Side-chain substitutions in a minibinder against an archaeal gamma-glutamylcyclotransferase

The target is a gamma-glutamylcyclotransferase from Archaea, or possibly one domain of it.

Target sequence: MDVDIDSLFAYGTLMDPSFIKKRWNIEPVSVEDALIIGRLYKAGWFPVFIEDPNGFKVYGKLLRVKCLASVIESIDYYEGYEESDPDSLFVRKRMRVFLLGGGEDEAWVYVGNPKNHQIRSVCVSENLIADGRWRRGHQHGSSYTK

Starting binder sequence: MRFSHREIRQMSSEELARLIREFLRRYRAGEVSDEEIEMFMRMMFILYLRNPKKFYELIEEYLRQ

Computed backbone of the complex, before any changes:
Amino acid sequence: MDVDIDSLFAYGTLMDPSFIKKRWNIEPVSVEDALIIGRLYKAGWFPVFIEDPNGFKVYGKLLRVKCLASVIESIDYYEGYEESDPDSLFVRKRMRVFLLGGGEDEAWVYVGNPKNHQIRSVCVSENLIADGRWRRGHQHGSSYTK
Amino acid sequence: MRFSHREIRQMSSEELARLIREFLRRYRAGEVSDEEIEMFMRMMFILYLRNPKKFYELIEEYLRQ
């Protein structure tokens, strides 16, 4: 495990390395297809991942990033996580991820905050993305999305 | 101008709607930065979660202009 490199698992807009390079001027040292176990919900034009060890495969990208610590607070703001706010929309957690090419890794993941009432209210069966894949089509009407 | 997530969460739906309406006007005029877009996307998301009817009414108003 490299002290200078850390991992982020992304299942929404952060899956796109060109967006990350544009927004934070960083380029991941690797980007690999991966999955995590839980439930993925559509909340309007944003996905919400809920941790559930008995859940579904949720597909995304494992990004290995040099000096992630230097930008992590800015990514937190983008994702809706604030460490000092116990009712933030999302929380950042360390979770096990599975590489589609084989193997496992541990990565930071932005998960919906179960303490946030508004997040709980959208994590219902009618919003479930059963195949675990967030697509730009889920962002219909998304002229407000980057 | 930049608001924290807690500050945005603590705004009333009326305050959020006012700020979003102003943002949308500026967006149409090409007067917003990428950083402003991120903040206003947060505001829109929170309004949507809190009161989707008011959110869609606001979007319909914008689209009719």

All structures and effects described here are computed, and none is measured by experiment.

The first trial makes E38D in the binder's third helix, where E38 forms a salt bridge with target R23 and rests against Y78. The predicted affinity conferred by E38D exceeds that of the starting design. D38 keeps both contacts and adds target Y77, while binder D34 and M39 now reach R23 and Y77, respectively. The shorter acid may let the helix sit closer. This design becomes the parent, the best so far, on which further substitutions are made.

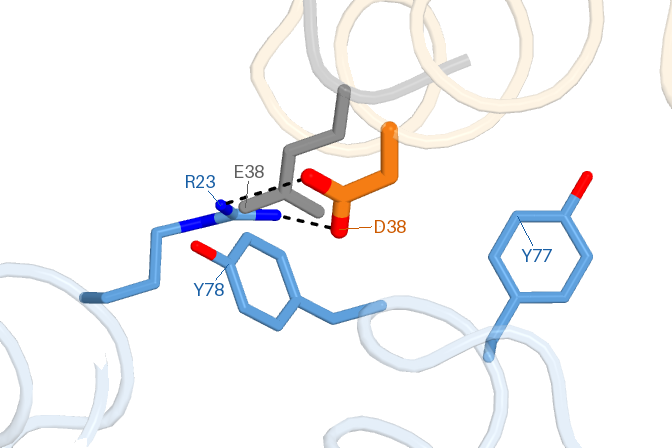
E38D beside target R23, Y77 and Y78, with the old side chain in gray, the new one in orange and target residues in blue. Dashes in these pictures mark polar contacts in a single prediction; a bond that most other predictions lack is treated as absent in the text.

In the fourth helix, I59M replaces an isoleucine that touches target Y144. Predicted binding after I59M is about the same. Methionine keeps the contact, suggesting that either hydrophobic shape serves, and the parent is retained.

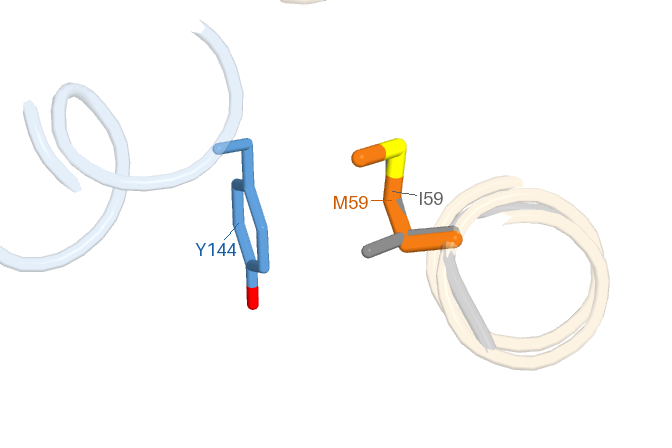
I59M with target Y144.

H5N alters the first helix, where H5 lies against target Y77 and G80, hydrogen-bonds to the Y77 backbone and makes a backbone hydrogen bond with E82. Carrying H5N, the modelled complex appears about as stable as the parent. Asparagine loses the E82 bond but preserves the rest, which may suffice. The substitution is not kept.

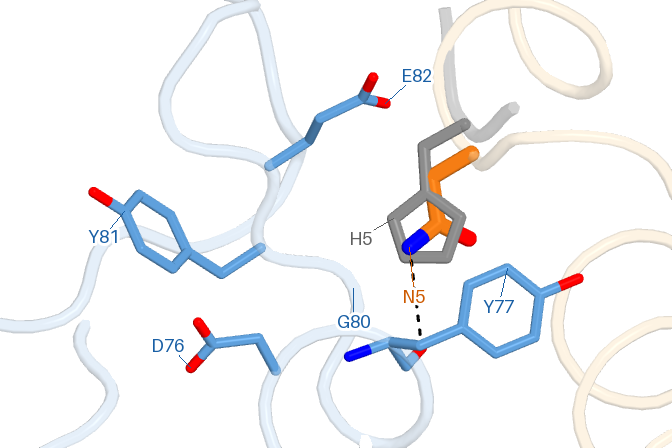
H5N with target Y77, G80, Y81 and E82.

M39R puts a charge in place of a third-helix methionine resting on target Y77. The substitution is predicted to weaken binding and is discarded. Arginine finds no lasting partner, and binder D34 loses its contact with target R23. A nonpolar side chain probably suits the tyrosine ring better, and a positive charge may be unwelcome near R23.

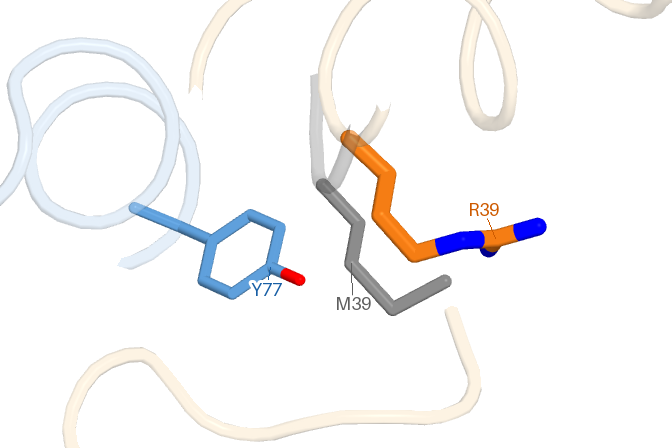
M39R with target Y77.

One turn along, R42I removes an arginine that hydrogen-bonds to the backbone of target Y78 and E79 and touches G80 and L89. If R42I is made, predicted binding is much better. I42 contacts only L89, and binder F45 gains target I119, although binder R6 loses its packing with D85 and R9 its bond to D87. A compact hydrophobic group beside L89 seems worth more than the hydrogen bonds, perhaps because burying arginine is costly. The design with E38D and R42I becomes the parent.

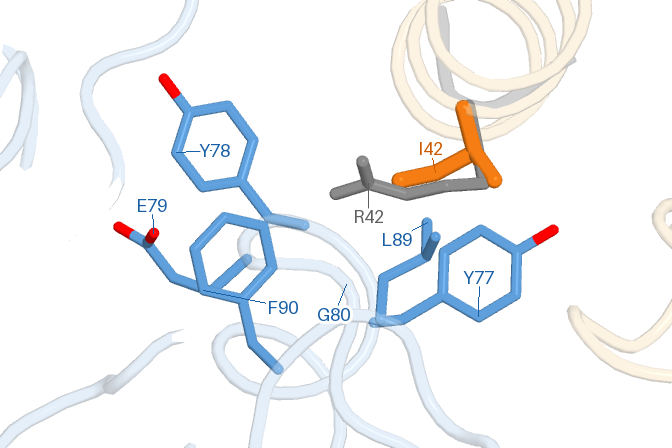
R42I with target Y78, E79, G80 and L89.

I42L then exchanges the isoleucine against target L89 for its isomer. From what the model says, I42L likely diminishes binding, so isoleucine stays. Leucine only grazes target G80 and L89, although binder F45 gains W45. Hydrophobicity alone is apparently insufficient, and branching close to the backbone may be what fills this space.

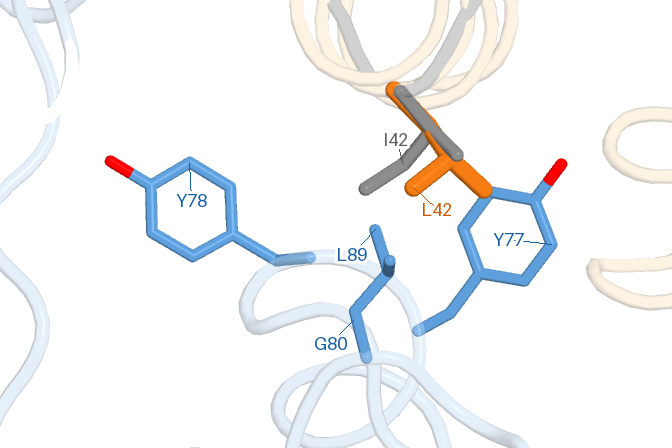
I42L with target G80 and L89.

I46Y changes another third-helix isoleucine that meets target L89. The predicted affinity conferred by I46Y trails that of the parent, which is retained. Tyrosine keeps L89, reaches target Q118 and hydrogen-bonds to N116. In the first helix, binder R9 regains its bond to D87, but R6 loses its backbone bond with E82. The larger ring may displace the binder enough to outweigh its new contacts.

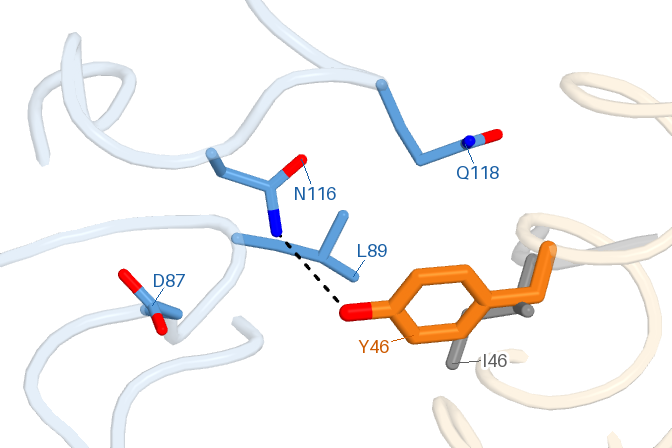
I46Y with target L89, N116 and Q118.

H5N is tried again in the current parent, where H5 retains its earlier contacts and also lies against target Y81 and E82. Binding after H5N is now predicted to be weaker, and histidine stays. Asparagine holds only G80 and the backbone bond with E82, losing Y77 and Y81. The same substitution probably costs more here because the histidine is more fully engaged, and because asparagine no longer reproduces the Y77 bond.

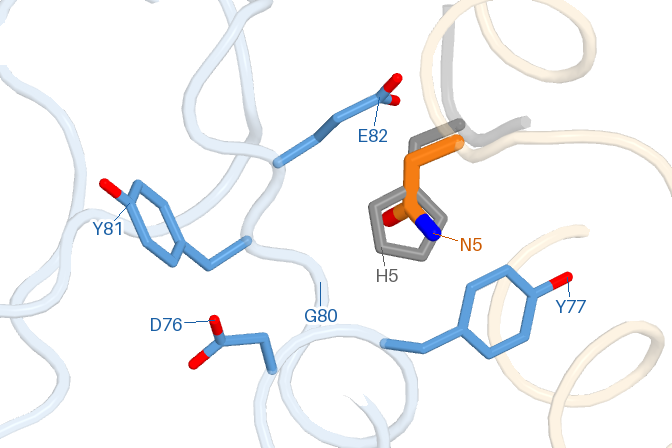
H5N in the current parent, with target Y77, G80, Y81 and E82.

D34E lengthens a third-helix acid that lies against target R23 and forms a salt bridge with it. Carrying D34E, the modelled complex appears roughly as stable as the parent, which stands. Glutamate makes the same contacts, so length seems to matter less here than at position 38.

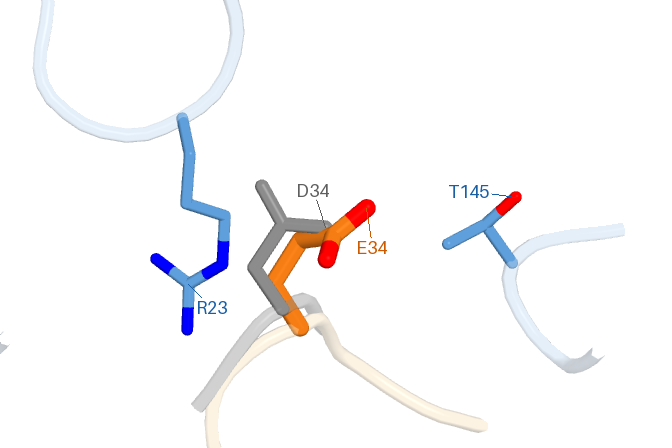
D34E with target R23.

Late in the third helix, Y48I replaces a tyrosine that covers target A43, G44 and W45 and hydrogen-bonds to the G44 backbone. Y48I weakens binding in the prediction and is dropped. Isoleucine gives up all of these contacts for target F46, and binder F45 loses A43 while I59 gains W45. A short, branched side chain probably cannot span the patch.

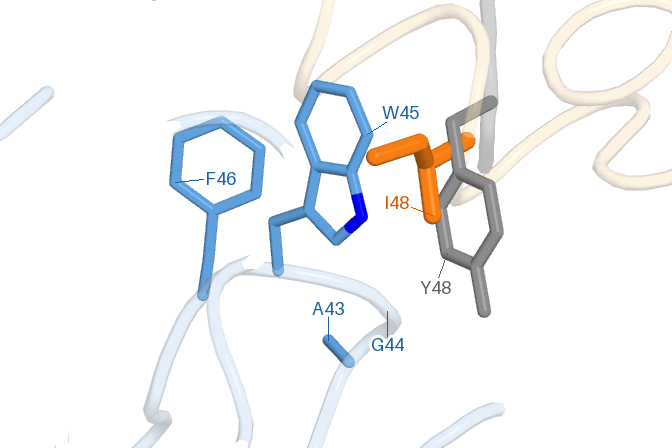
Y48I with target A43, G44, W45 and F46.

Y48F removes only the hydroxyl from the same ring over target A43, G44 and W45. If Y48F is made, binding is expected to be comparable, and the parent is unchanged. Phenylalanine covers the same residues without the hydrogen bond. Together, these two trials suggest that the ring matters and the hydroxyl is dispensable.

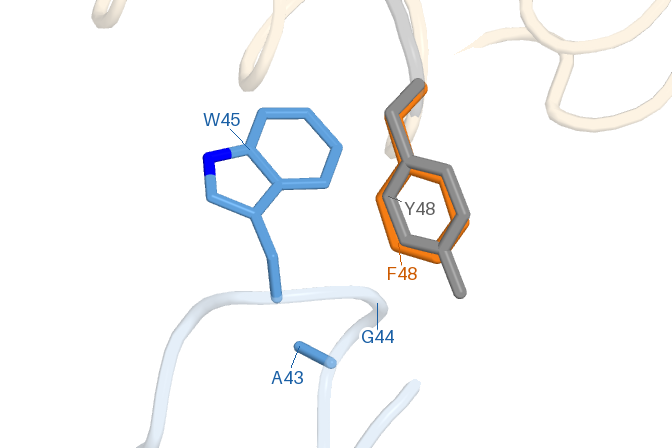
Y48F with target A43, G44 and W45.

M41Y substitutes a third-helix methionine in contact with target Y144. According to the model, M41Y likely diminishes binding, so methionine remains. Tyrosine trades Y144 for target F46, while binder F45 loses A43, Y48 loses W45 and I59 gains W45. A rigid ring may fit poorly where a flexible chain can adapt.

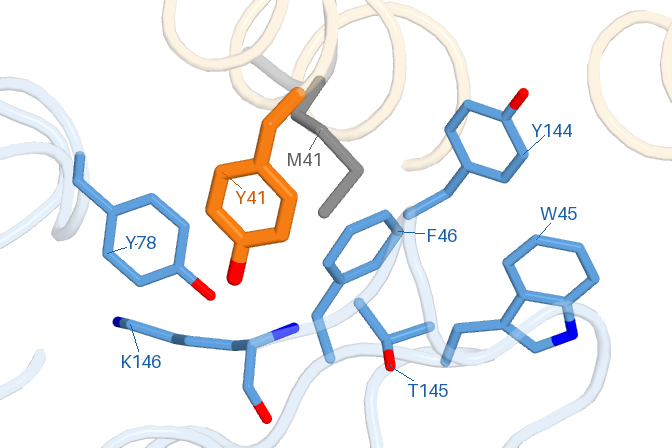
M41Y with target F46 and Y144.

In the N-terminal loop, R2Q neutralizes an arginine lying along target Y77. The predicted affinity conferred by R2Q roughly equals that of the parent, which is kept. Glutamine maintains the contact, and binder R6 regains target D85. The charge at position 2 appears to contribute little.

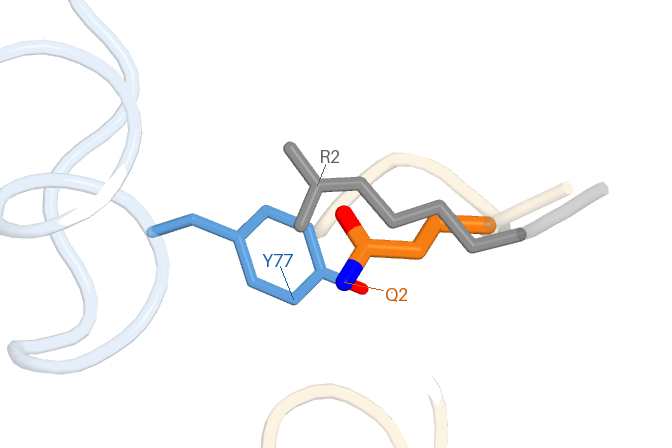
R2Q with target Y77.

F45Y adds a hydroxyl to a third-helix phenylalanine surrounded by target A43, F46, L89, F90 and I119. Binding after F45Y is computed to be weaker, and the substitution is set aside. Tyrosine keeps F46 and L89 but exchanges A43, F90 and I119 for W45 and K146, and binder R6 loses its bond with E82. The nonpolar pocket probably accommodates the hydroxyl poorly, forcing the ring to shift.

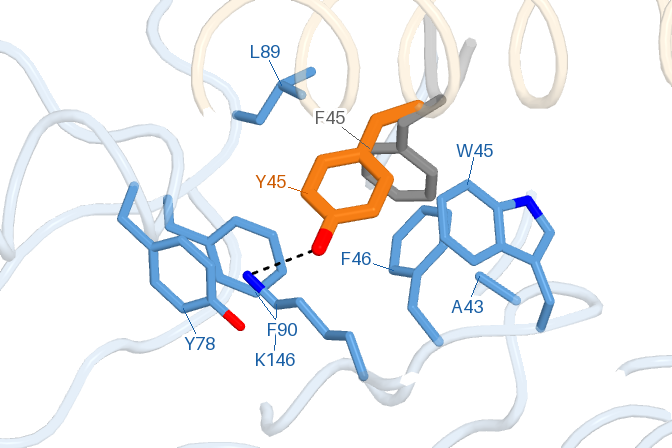
F45Y with target A43, W45, F46, L89, F90 and K146.

In the second helix, Y27W replaces a tyrosine hydrogen-bonded to the backbone of target S143. Carrying Y27W, the predicted complex appears about as stable as the parent, which stays in place. Tryptophan merely brushes S143, and binder D34 loses its salt bridge with target R23. Neither interaction seems essential.

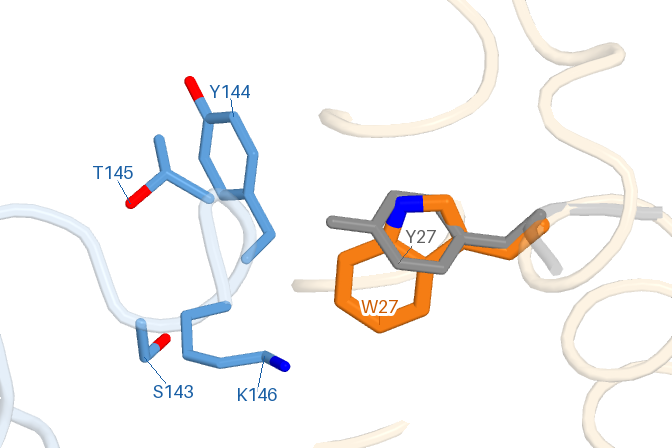
Y27W with target S143 and Y144.

Y27M exchanges the same tyrosine, bonded to target S143, for a flexible nonpolar chain. Y27M has no appreciable effect on predicted binding and is not adopted. Methionine makes no persistent contact with the target, which supports a peripheral role for this position.

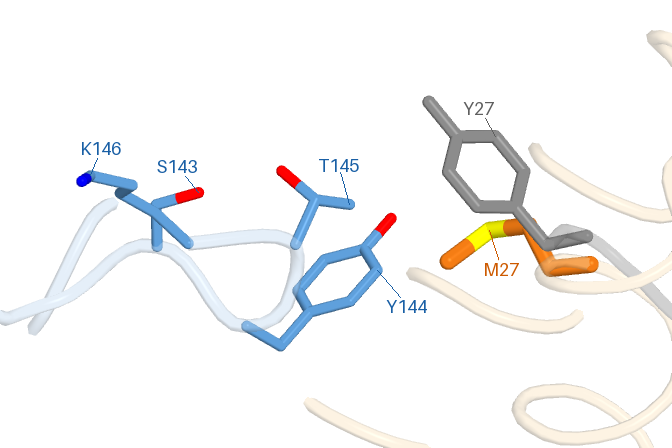
Y27M with target S143 and Y144.

M44V shortens a third-helix methionine resting on target W45. If M44V is made, binding is predicted to be comparable, and the parent stands. Valine keeps W45 and adds target F46, so a small hydrophobic residue seems adequate. Binder F45 loses A43, Y48 loses W45 and I59 gains W45, just as with M41Y, so those shifts alone are unlikely to explain that earlier result.

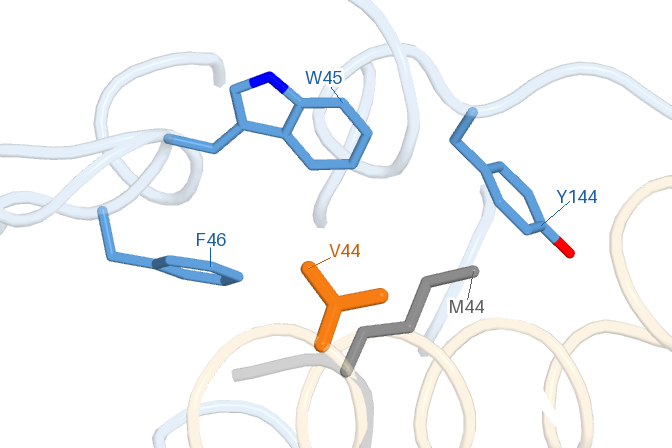
M44V with target W45 and F46.

The best design overall carries E38D and R42I. It is predicted to bind much better than the starting design, and its interface is modelled with confidence.

Final binder sequence: MRFSHREIRQMSSEELARLIREFLRRYRAGEVSDEEIDMFMIMMFILYLRNPKKFYELIEEYLRQ

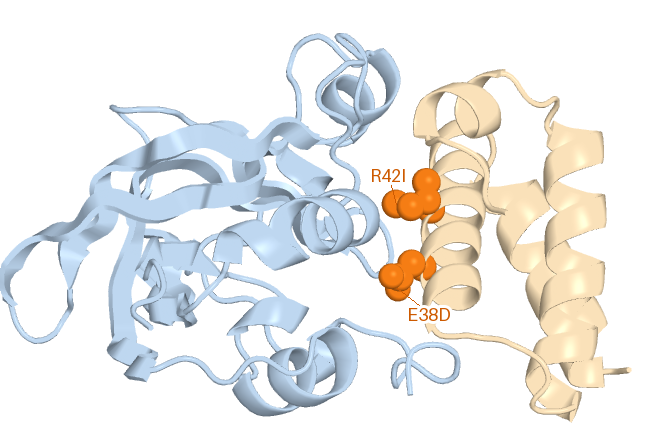
The final complex, with the target in pale blue, the binder in pale orange and the side chains that differ from the start as orange spheres.

For this target, the predictions favor an interface carried mainly by a closely fitted, largely hydrophobic third helix. On the binder, they favor isoleucine at 42 and 46 against target L89, phenylalanine at 45 in the pocket lined by A43, F46, L89, F90 and I119, and tyrosine or phenylalanine at 48 over A43, G44 and W45. Methionine is preferred at 39 and 41, beside target Y77 and Y144. Polar support comes from aspartate at 38, paired with target R23, and histidine at 5, against Y77 and the G80 to E82 loop.

Binder positions 2, 27, 34, 44 and 59 tolerate the alternatives tried. The predictions disfavor arginine at 39 or 42, leucine in place of isoleucine at 42, tyrosine at 41, 45 or 46, isoleucine at 48, and asparagine at 5 once I42 is present.